# Nanobody variants against a Pseudonocardia anti-sigma factor antagonist

The target, an anti-sigma factor antagonist from Pseudonocardia (possibly one domain of it): MSDGDHPTMSVAVRQENETTTVVTVQGEVDLLTARQLMDALEQVWLERPQVTCVVIDLSGVTFLGSSGLGVLADLAGRTTSHTPGGIGPAVRLVAPKDNDAVIRPWTTMNLQQILPLHEDVESALAAS

The starting nanobody: QVQLVESGGGLVQAGGSLRLSCAASGRTSGLKAMGWFRRAPGKEREFVATIILSIDYAFYTDSVKGRFTISRDHAKNTVSLQMNSLRPEDTAVYYCAANKVPYGLDHEEEYDYWGQGTRVTVSA

Backbone model:
Amino acid sequence: MSDGDHPTMSVAVRQENETTTVVTVQGEVDLLTARQLMDALEQVWLERPQVTCVVIDLSGVTFLGSSGLGVLADLAGRTTSHTPGGIGPAVRLVAPKDNDAVIRPWTTMNLQQILPLHEDVESALAAS
Amino acid sequence: QVQLVESGGGLVQAGGSLRLSCAASGRTSGLKAMGWFRRAPGKEREFVATIILSIDYAFYTDSVKGRFTISRDHAKNTVSLQMNSLRPEDTAVYYCAANKVPYGLDHEEEYDYWGQGTRVTVSA
Repeated sequence: MSDGDHPTMSVAVRQENETTTVVTVQGEVDLLTARQLMDALEQVWLERPQVTCVVIDLSGVTFLGSSGLGVLADLAGRTTSHTPGGIGPAVRLVAPKDNDAVIRPWTTMNLQQILPLHEDVESALAAS
Repeated sequence: QVQLVESGGGLVQAGGSLRLSCAASGRTSGLKAMGWFRRAPGKEREFVATIILSIDYAFYTDSVKGRFTISRDHAKNTVSLQMNSLRPEDTAVYYCAANKVPYGLDHEEEYDYWGQGTRVTVSA
């Protein structure tokens, strides 16, 4: 049995257009990888001040623990809860209905009202 | 610097209820989660429940799910733990804790601030 200490998550960033960035997350988001995810997403905020929308595509996520959910909630909340009137970029989350690792918390914990999930990146972009 | 003060501990018969409260004061604007840990006699401190402050979302250790409810008062900086259907194994000192990171919510090493604890004793 291999040592379980090496990372099992990856994050890729692409510009969809001048104002929209898509961040794709693959693999397991747990205690060990949640800091990496937080750092990557914060770097997007720092590097691209003209961005008004960030889509976080969770379609490749195979495990989402409490640490991953906390990171996502914190990032989404920064643009609405800390600045009335919301100056920072909108954050939109993507997970297809068949991704049970992501969808299960949303269905059992009633999170859709607080952290809406979109079916795919195209749908997330259209909501703007 | 954040200060946490617990209240509400005491002695209760098995099957009974208690409500713990935790008030946070000081520089609280950077807090991401607040929650509860407990230390039973002769054991290490263990996670009980925490709430993500930005979305008021709660996480619980398995042994308390369905019996304990953590909530935040609409007045910010106060959380409560409603403990129902108490069992003798719930006997412990209960500590309020708060952190500035949104991950590791069930890991005590990720919490920066701690209260002094409030004792809960559940008699058979």

The site is mostly helical, with nonpolar side chains lying beside serines and charged residues. In the starting design, CDR1 places Lys32 against the target's Asp74. CDR2 lays Ile55, Tyr57 and Phe59 over a patch that includes the target's Leu69, Ala73, Met109, Leu111 and Ile114. CDR3 sets Pro102 and Tyr103 around the target's Val71.

Numbering is sequential along each chain and follows no antibody scheme. All structures here, and all verdicts on whether a change alters binding, are computed rather than measured.

## 1. Lys32 to His, Tyr57 to Glu, Leu105 to Thr

The candidate combining Lys32 to His, Tyr57 to Glu and Leu105 to Thr scores far below the start. It has no reliable pose, so only the old contacts offer clues. Histidine probably gives up the salt bridge to the target's Asp74, and glutamate brings charge to where tyrosine covered the target's nonpolar Leu69, Met109 and Leu111. No single change can be blamed.

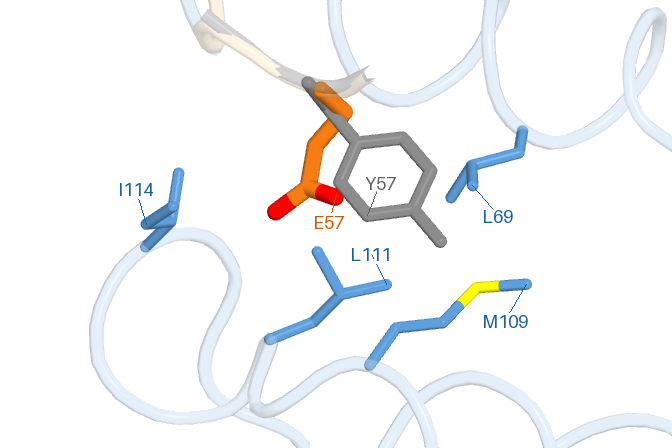
Tyr57 to Glu, laid onto the earlier pose, with the old side chain gray, the new one orange and the target's Leu69, Met109, Leu111 and Ile114 blue. These views use one predicted model apiece and draw its polar contacts as dashes; the text goes by what most predictions agree on, which may be fewer bonds.

## 2. Pro102 to Leu

Pro102 to Leu, in CDR3, is predicted to be strongly deleterious. Proline rests against the target's Met38, Val71 and Asp74, whereas the leucine candidate cannot be placed with confidence. The compact ring may both fit this space and hold the loop in shape.

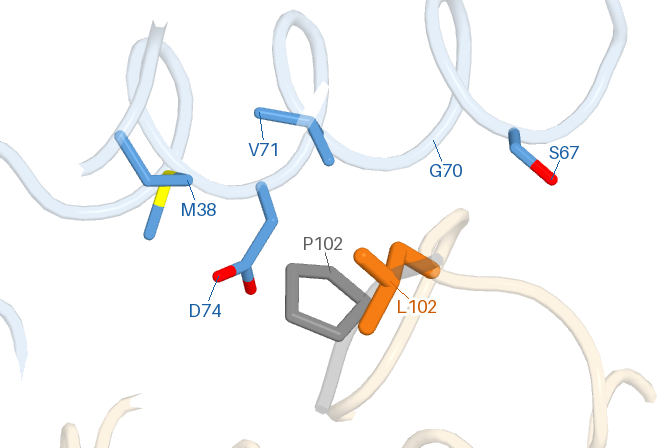
Pro102 to Leu, with the target's Met38, Gly70, Val71 and Asp74.

## 3. Phe59 to Tyr, Tyr103 to Thr, Asp106 to Ser

With Phe59 to Tyr, Tyr103 to Thr and Asp106 to Ser, predicted affinity is much lower than at the start, and the pose is uncertain. Tyr103 spans the target's Ala34, Arg35, Ser67 and Val71, a surface threonine is probably too short to cover. The new hydroxyl at position 59, near the target's Leu69, or the change at 106 could also contribute.

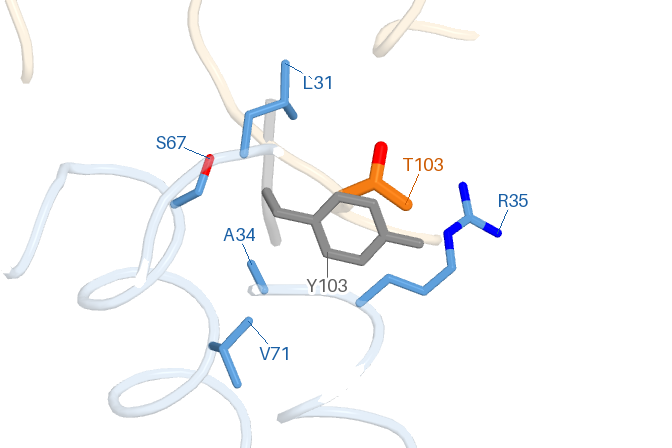
Tyr103 to Thr, laid onto the earlier pose, with the target's Ala34, Arg35, Ser67 and Val71.

## 4. Lys32 to Arg

Lys32 to Arg, in CDR1, is predicted to be highly beneficial. Lysine pairs with the target's Asp74 alone, while arginine forms salt bridges with both Glu42 and Asp74. Its longer reach and broad charged tip likely explain the gain, although the target's like-charged Arg78 remains close. The binder's Ile52 and Ser54 also gain contacts with that aspartate. This candidate becomes the best design so far.

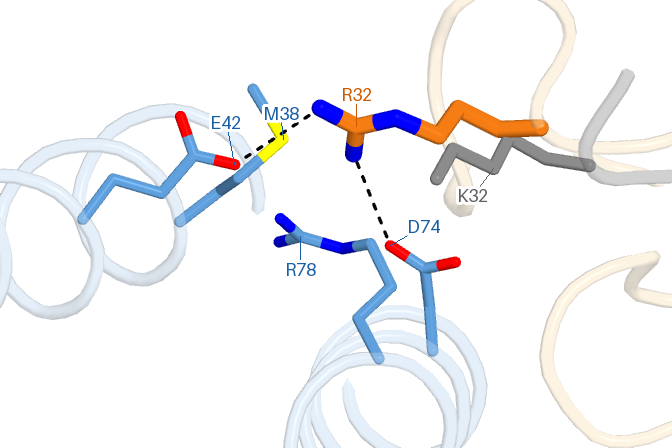
Lys32 to Arg, with the target's Met38, Glu42, Asp74 and Arg78.

## 5. Ser29 to Phe, Ile55 to Ser, Tyr57 to Phe

Together, Ser29 to Phe, Ile55 to Ser and Tyr57 to Phe score above the best design so far, and all are carried forward. Position 55 trades nonpolar packing for a hydrogen bond to the backbone of the target's Ala73. Phe57 lacks tyrosine's bond to the target's Met109 backbone, but still lies against Met109, Leu111 and Ile114 and adds Ala73. Binder position 29 has no lasting contact either way, so the CDR2 changes are the likelier causes, though neither is isolated.

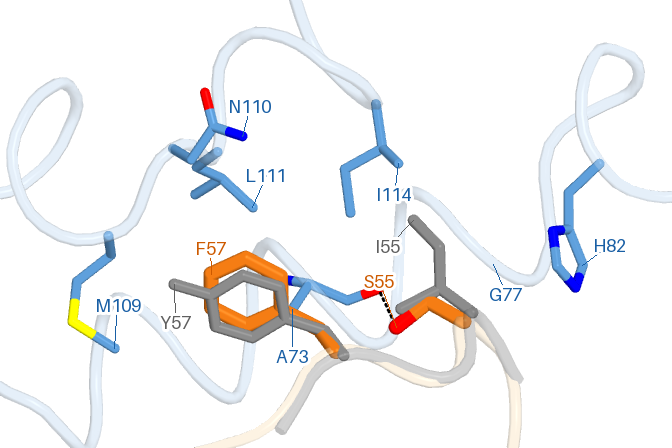
Tyr57 to Phe and Ile55 to Ser, with the target's Ala73, Gly77, Met109, Leu111 and Ile114.

## 6. Phe29 to Ser, Ile52 to Leu, His107 to Tyr

A candidate with Phe29 to Ser, Ile52 to Leu and His107 to Tyr is expected to be a weaker binder. In CDR2, Leu52 keeps the target's Ala73 and Asp74 and adds Gly70, while in CDR3, Tyr107 meets the target's Leu31 as histidine did. The binder's Phe57 loses touch with the target's Ile114, which may account for the drop, but the change responsible is unclear.

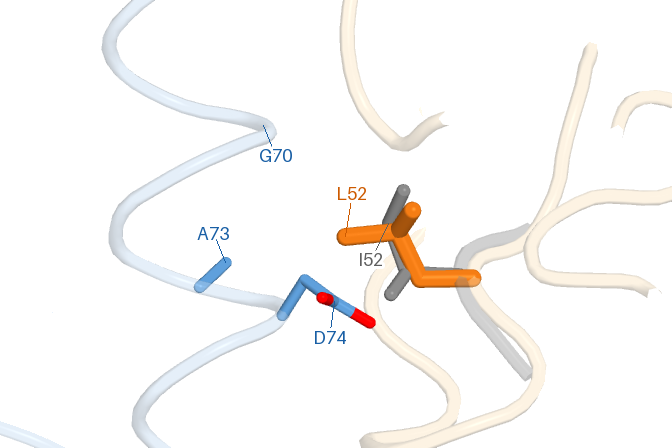
Ile52 to Leu, with the target's Gly70, Ala73 and Asp74.

## 7. Ser55 to Gly

Changing Ser55 to Gly is predicted to be harmful. The hydrogen bond to the target's Ala73 backbone disappears, and glycine only grazes Gly77 and His82. The binder's Ile52, Phe57 and Phe59 all lose some packing, which suggests that serine helps seat CDR2 as a whole.

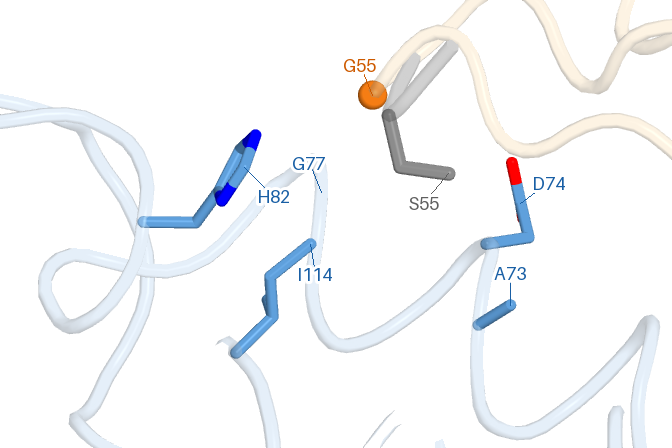
Ser55 to Gly, with the target's Ala73, Gly77 and His82.

## 8. Ser55 to Arg, Phe57 to Tyr, Gly104 to Asn

The combination of Ser55 to Arg, Phe57 to Tyr and Gly104 to Asn scores far below the best design so far and yields no trustworthy pose. Arginine may be too large for serine's place beside the target's Ala73. Asparagine could disturb the backbone hydrogen bond from Gly104 to the target's Ser67. Tyr57 was compatible with earlier poses, making it the least likely cause.

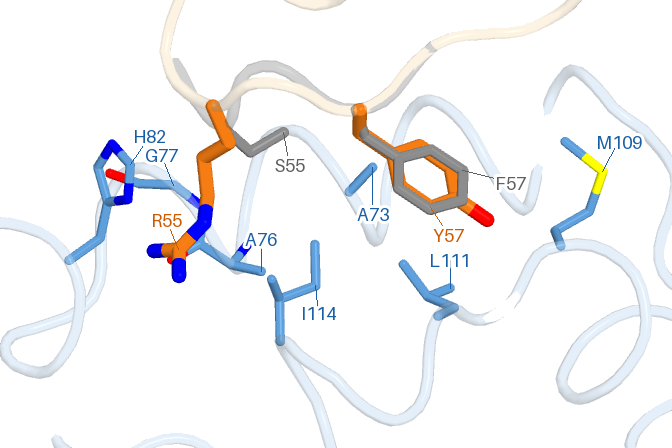
Phe57 to Tyr and Ser55 to Arg, laid onto the earlier pose, with the target's Ala73, Gly77, Met109 and Ile114.

## 9. Leu105 to Trp

With Leu105 to Trp, in CDR3, predicted affinity is higher. Leucine hardly reaches the target's Gly70, whereas tryptophan lies against Ser66 and hydrogen bonds to its backbone. An indole offers a broad face and an NH donor, which plausibly suit this polar spot. The binder's Asp106 also gains a bond to that serine. Phe57 shifts from the target's Met109 to Asn110, and Phe59 from the target's Ser66 to Ala73. Trp105 is carried forward.

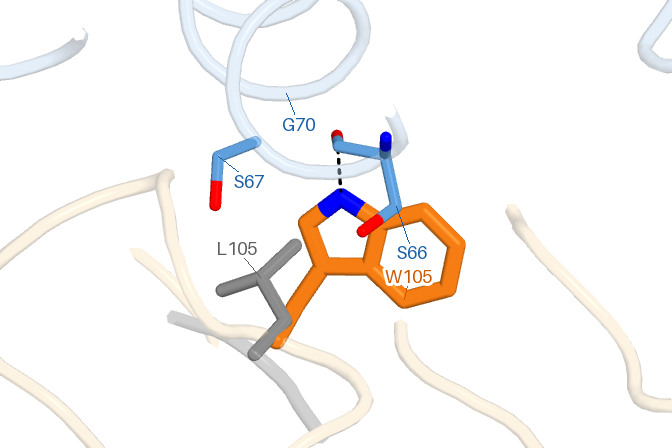
Leu105 to Trp, with the target's Ser66, Ser67 and Gly70.

## 10. Phe29 to Ser

On its own, Phe29 to Ser is predicted to be neutral. Neither residue holds a contact with the target, which supports attributing the outcomes of candidates 5 and 6 to their other changes. The best design so far keeps Phe29.

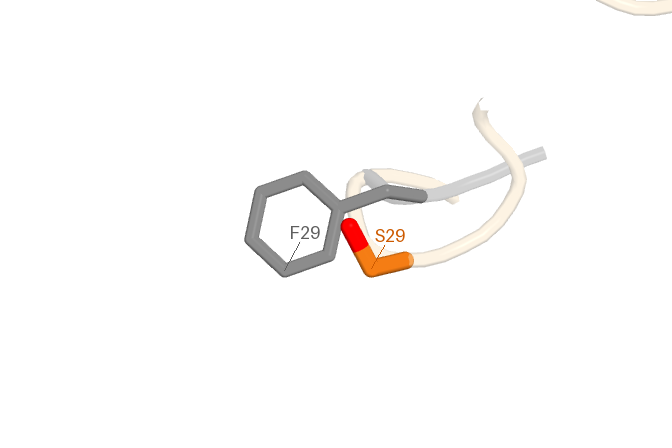
Phe29 to Ser, with no target residue near enough to draw.

## 11. Arg32 to Asn, Pro102 to Ala, Trp105 to Leu

The candidate carrying Arg32 to Asn, Pro102 to Ala and Trp105 to Leu is expected to be a much weaker binder, and its placement is unresolved. It removes the charge that pairs with the target's Glu42 and Asp74, the ring that sits on Met38 and Val71, and the indole that bonds to Ser66. Each loss could matter, but their shares cannot be separated.

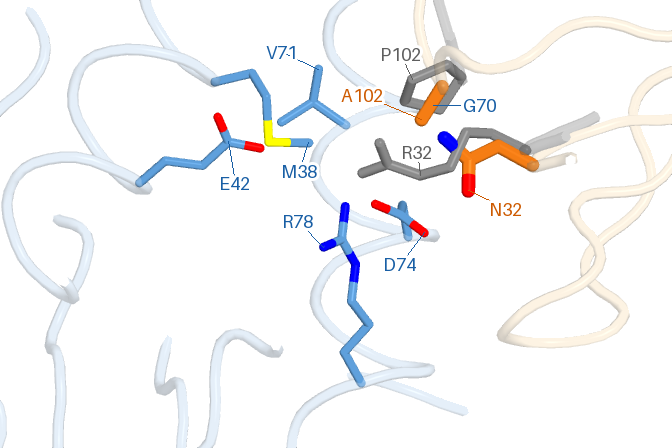
Pro102 to Ala and Arg32 to Asn, with the target's Met38, Glu42, Val71 and Asp74.

## 12. Ser54 to Ala

Ser54 to Ala, in CDR2, is predicted to be harmless, with no gain either. Serine hydrogen bonds to the side chain and backbone of the target's Asp74 and touches Gly77, while alanine simply rests against both. Those bonds may be worth little more than the bonds to water they replace. Ser54 stays.

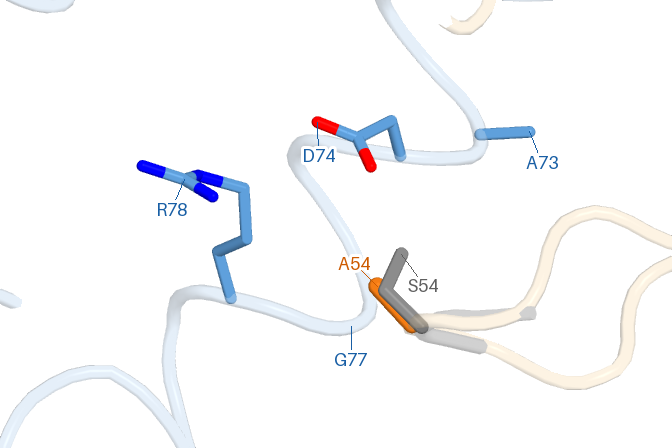
Ser54 to Ala, with the target's Ala73, Asp74, Gly77 and Arg78.

## 13. Glu110 to Ala

Predicted affinity is about the same after changing the binder's Glu110 to Ala. This CDR3 glutamate leans on the target's Leu31, and alanine loses that contact. A charged side chain touching a leucine probably contributes little. The change is not adopted.

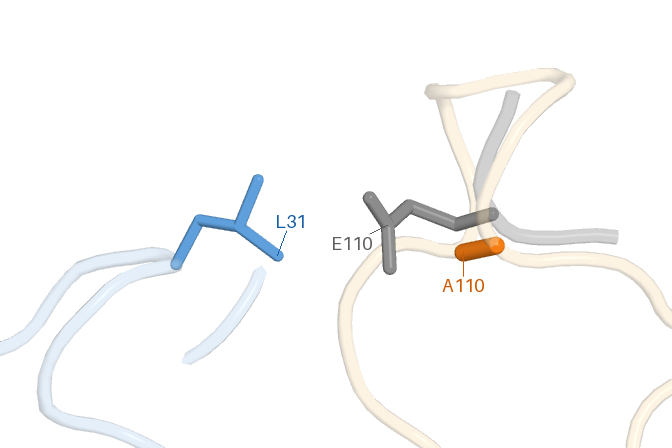
Glu110 to Ala, with the target's Leu31.

## 14. Ser55 to Leu

Ser55 to Leu scores far below the best design so far. Leucine contacts the target's Ala73, Gly77 and Ile114 but cannot make serine's hydrogen bond. The binder's Ile52 and Phe57 both come away from the target's Ala73, and Phe57 also loses the target's Asn110. The added bulk seems to displace its neighbours. Isoleucine was accommodated here in earlier designs, so shape and context may matter as well as size.

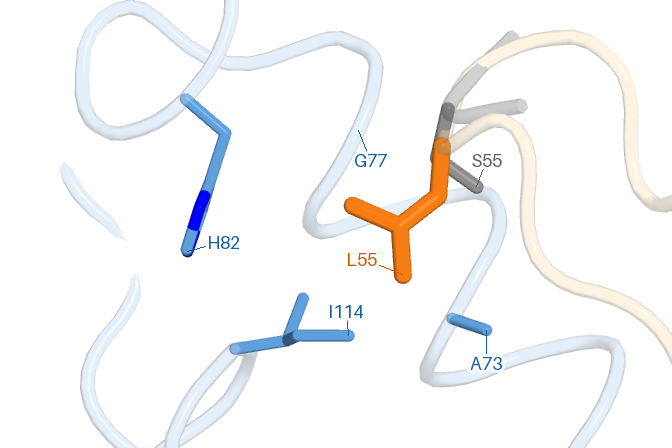
Ser55 to Leu, with the target's Ala73, Gly77, His82 and Ile114.

## 15. Asp106 to Gln

Asp106 to Gln, in CDR3, is predicted to be deleterious. Both residues hydrogen bond to the target's Ser66, so the contacts do not explain the result. Aspartate's charge or its shorter, less flexible side chain might matter.

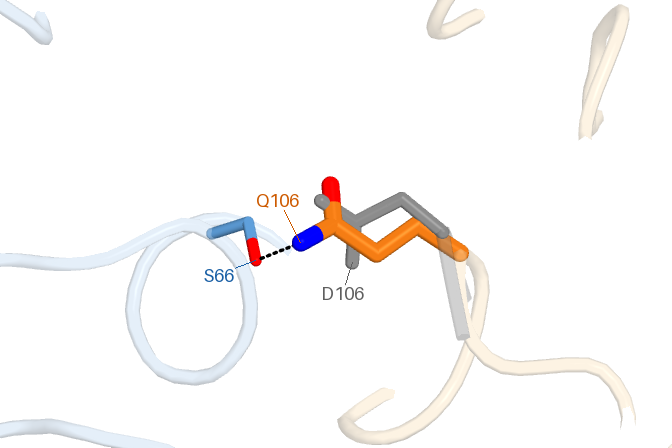
Asp106 to Gln, with the target's Ser66.

## 16. Trp105 to Ser

With Trp105 to Ser, predicted affinity is lower. Serine keeps no stable contact, losing both the packing and the backbone bond at the target's Ser66. The binder's Phe57 and Phe59 return to the partners they had alongside Leu105. Since leucine and serine both fall short, tryptophan's combination of reach and hydrogen bonding appears to count.

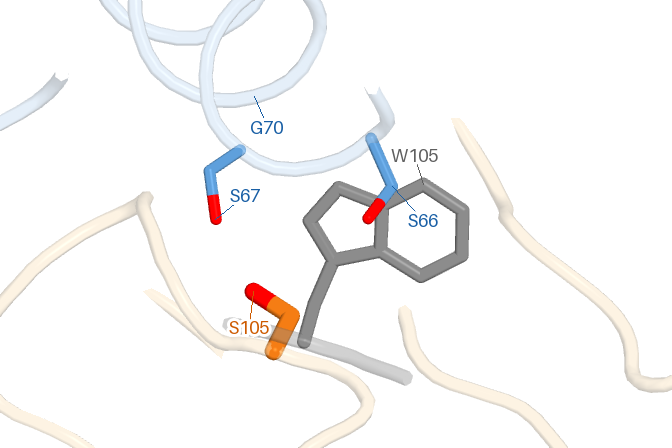
Trp105 to Ser, with the target's Ser66, Ser67 and Gly70.

## 17. Tyr103 to His

The Tyr103 to His candidate is expected to be a weaker binder. Histidine retains the target's Ala34, Arg35 and Ser67 but no longer reaches Met38 or Val71. The backbone bond to that serine passes from the binder's Gly104 to His103, and Pro102 loses the target's Gly70 and Val71. The smaller, more polar ring apparently fills this surface less well.

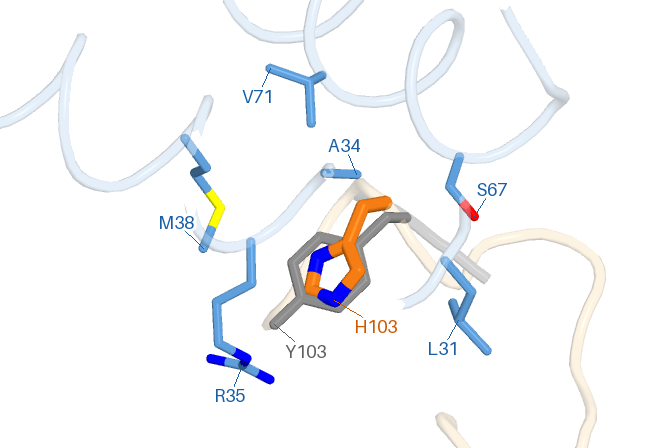
Tyr103 to His, with the target's Ala34, Arg35, Met38, Ser67 and Val71.

## 18. Phe57 to Trp, Pro102 to Tyr, Tyr103 to Gln

Combining Phe57 to Trp, Pro102 to Tyr and Tyr103 to Gln is predicted to be very harmful, and no dependable pose emerges. Positions 102 and 103, which together cover the target's Met38 and Val71, each suffered when changed alone and could explain the loss. The effect of a larger ring at 57 remains unknown.

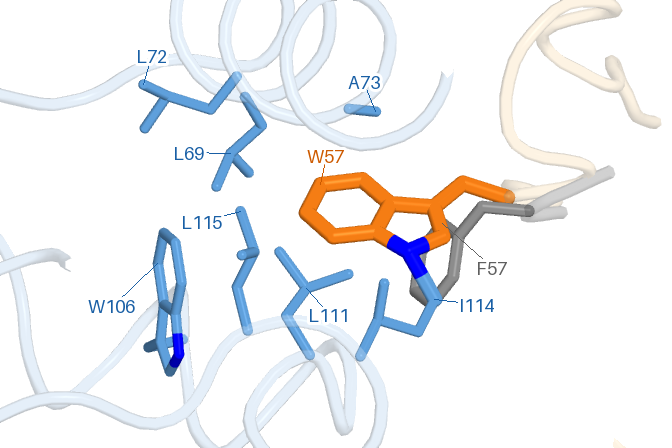
Phe57 to Trp, with the target's Leu69, Ala73, Leu111 and Ile114.

## The resulting design

Candidate 9 is the best overall and scores far above the start. It carries Ser29 to Phe, Lys32 to Arg, Ile55 to Ser, Tyr57 to Phe and Leu105 to Trp, and its interface is predicted with confidence.

Its sequence: QVQLVESGGGLVQAGGSLRLSCAASGRTFGLRAMGWFRRAPGKEREFVATIILSSDFAFYTDSVKGRFTISRDHAKNTVSLQMNSLRPEDTAVYYCAANKVPYGWDHEEEYDYWGQGTRVTVSA

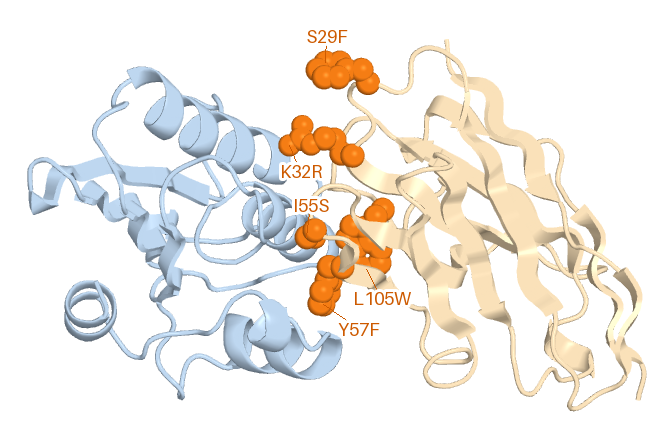
The whole final complex, with the target pale blue, the binder pale orange and the side chains that differ from the start as orange spheres.

## What this target wants from a binder

In CDR1, the predictions favor arginine at 32, where it reaches both Glu42 and Asp74 of the target. This is the largest gain traced to a single change.

In CDR2, they favor a small hydrogen bond donor at 55, with serine meeting the backbone of the target's Ala73. Around it, Ile52, Phe57 and Phe59 supply nonpolar cover for the target's Leu69, Ala73, Leu111 and Ile114, though none of these binder positions was changed alone.

In CDR3, they favor compact Pro102 and aromatic Tyr103 over the target's Met38 and Val71, then a large ring with a donor at 105 and aspartate at 106, both beside the target's Ser66. Gly104 bonds to the target's Ser67 through its backbone, but was replaced only in combination.

Binder positions 29, 54 and 110 tolerate the smaller residues tried. The predictions argue against leucine or glycine at 55, replacing Pro102, shrinking the rings at 103 or 105, and glutamine at 106. Less certainly, they also argue against removing the charge at 32 or adding one at 57.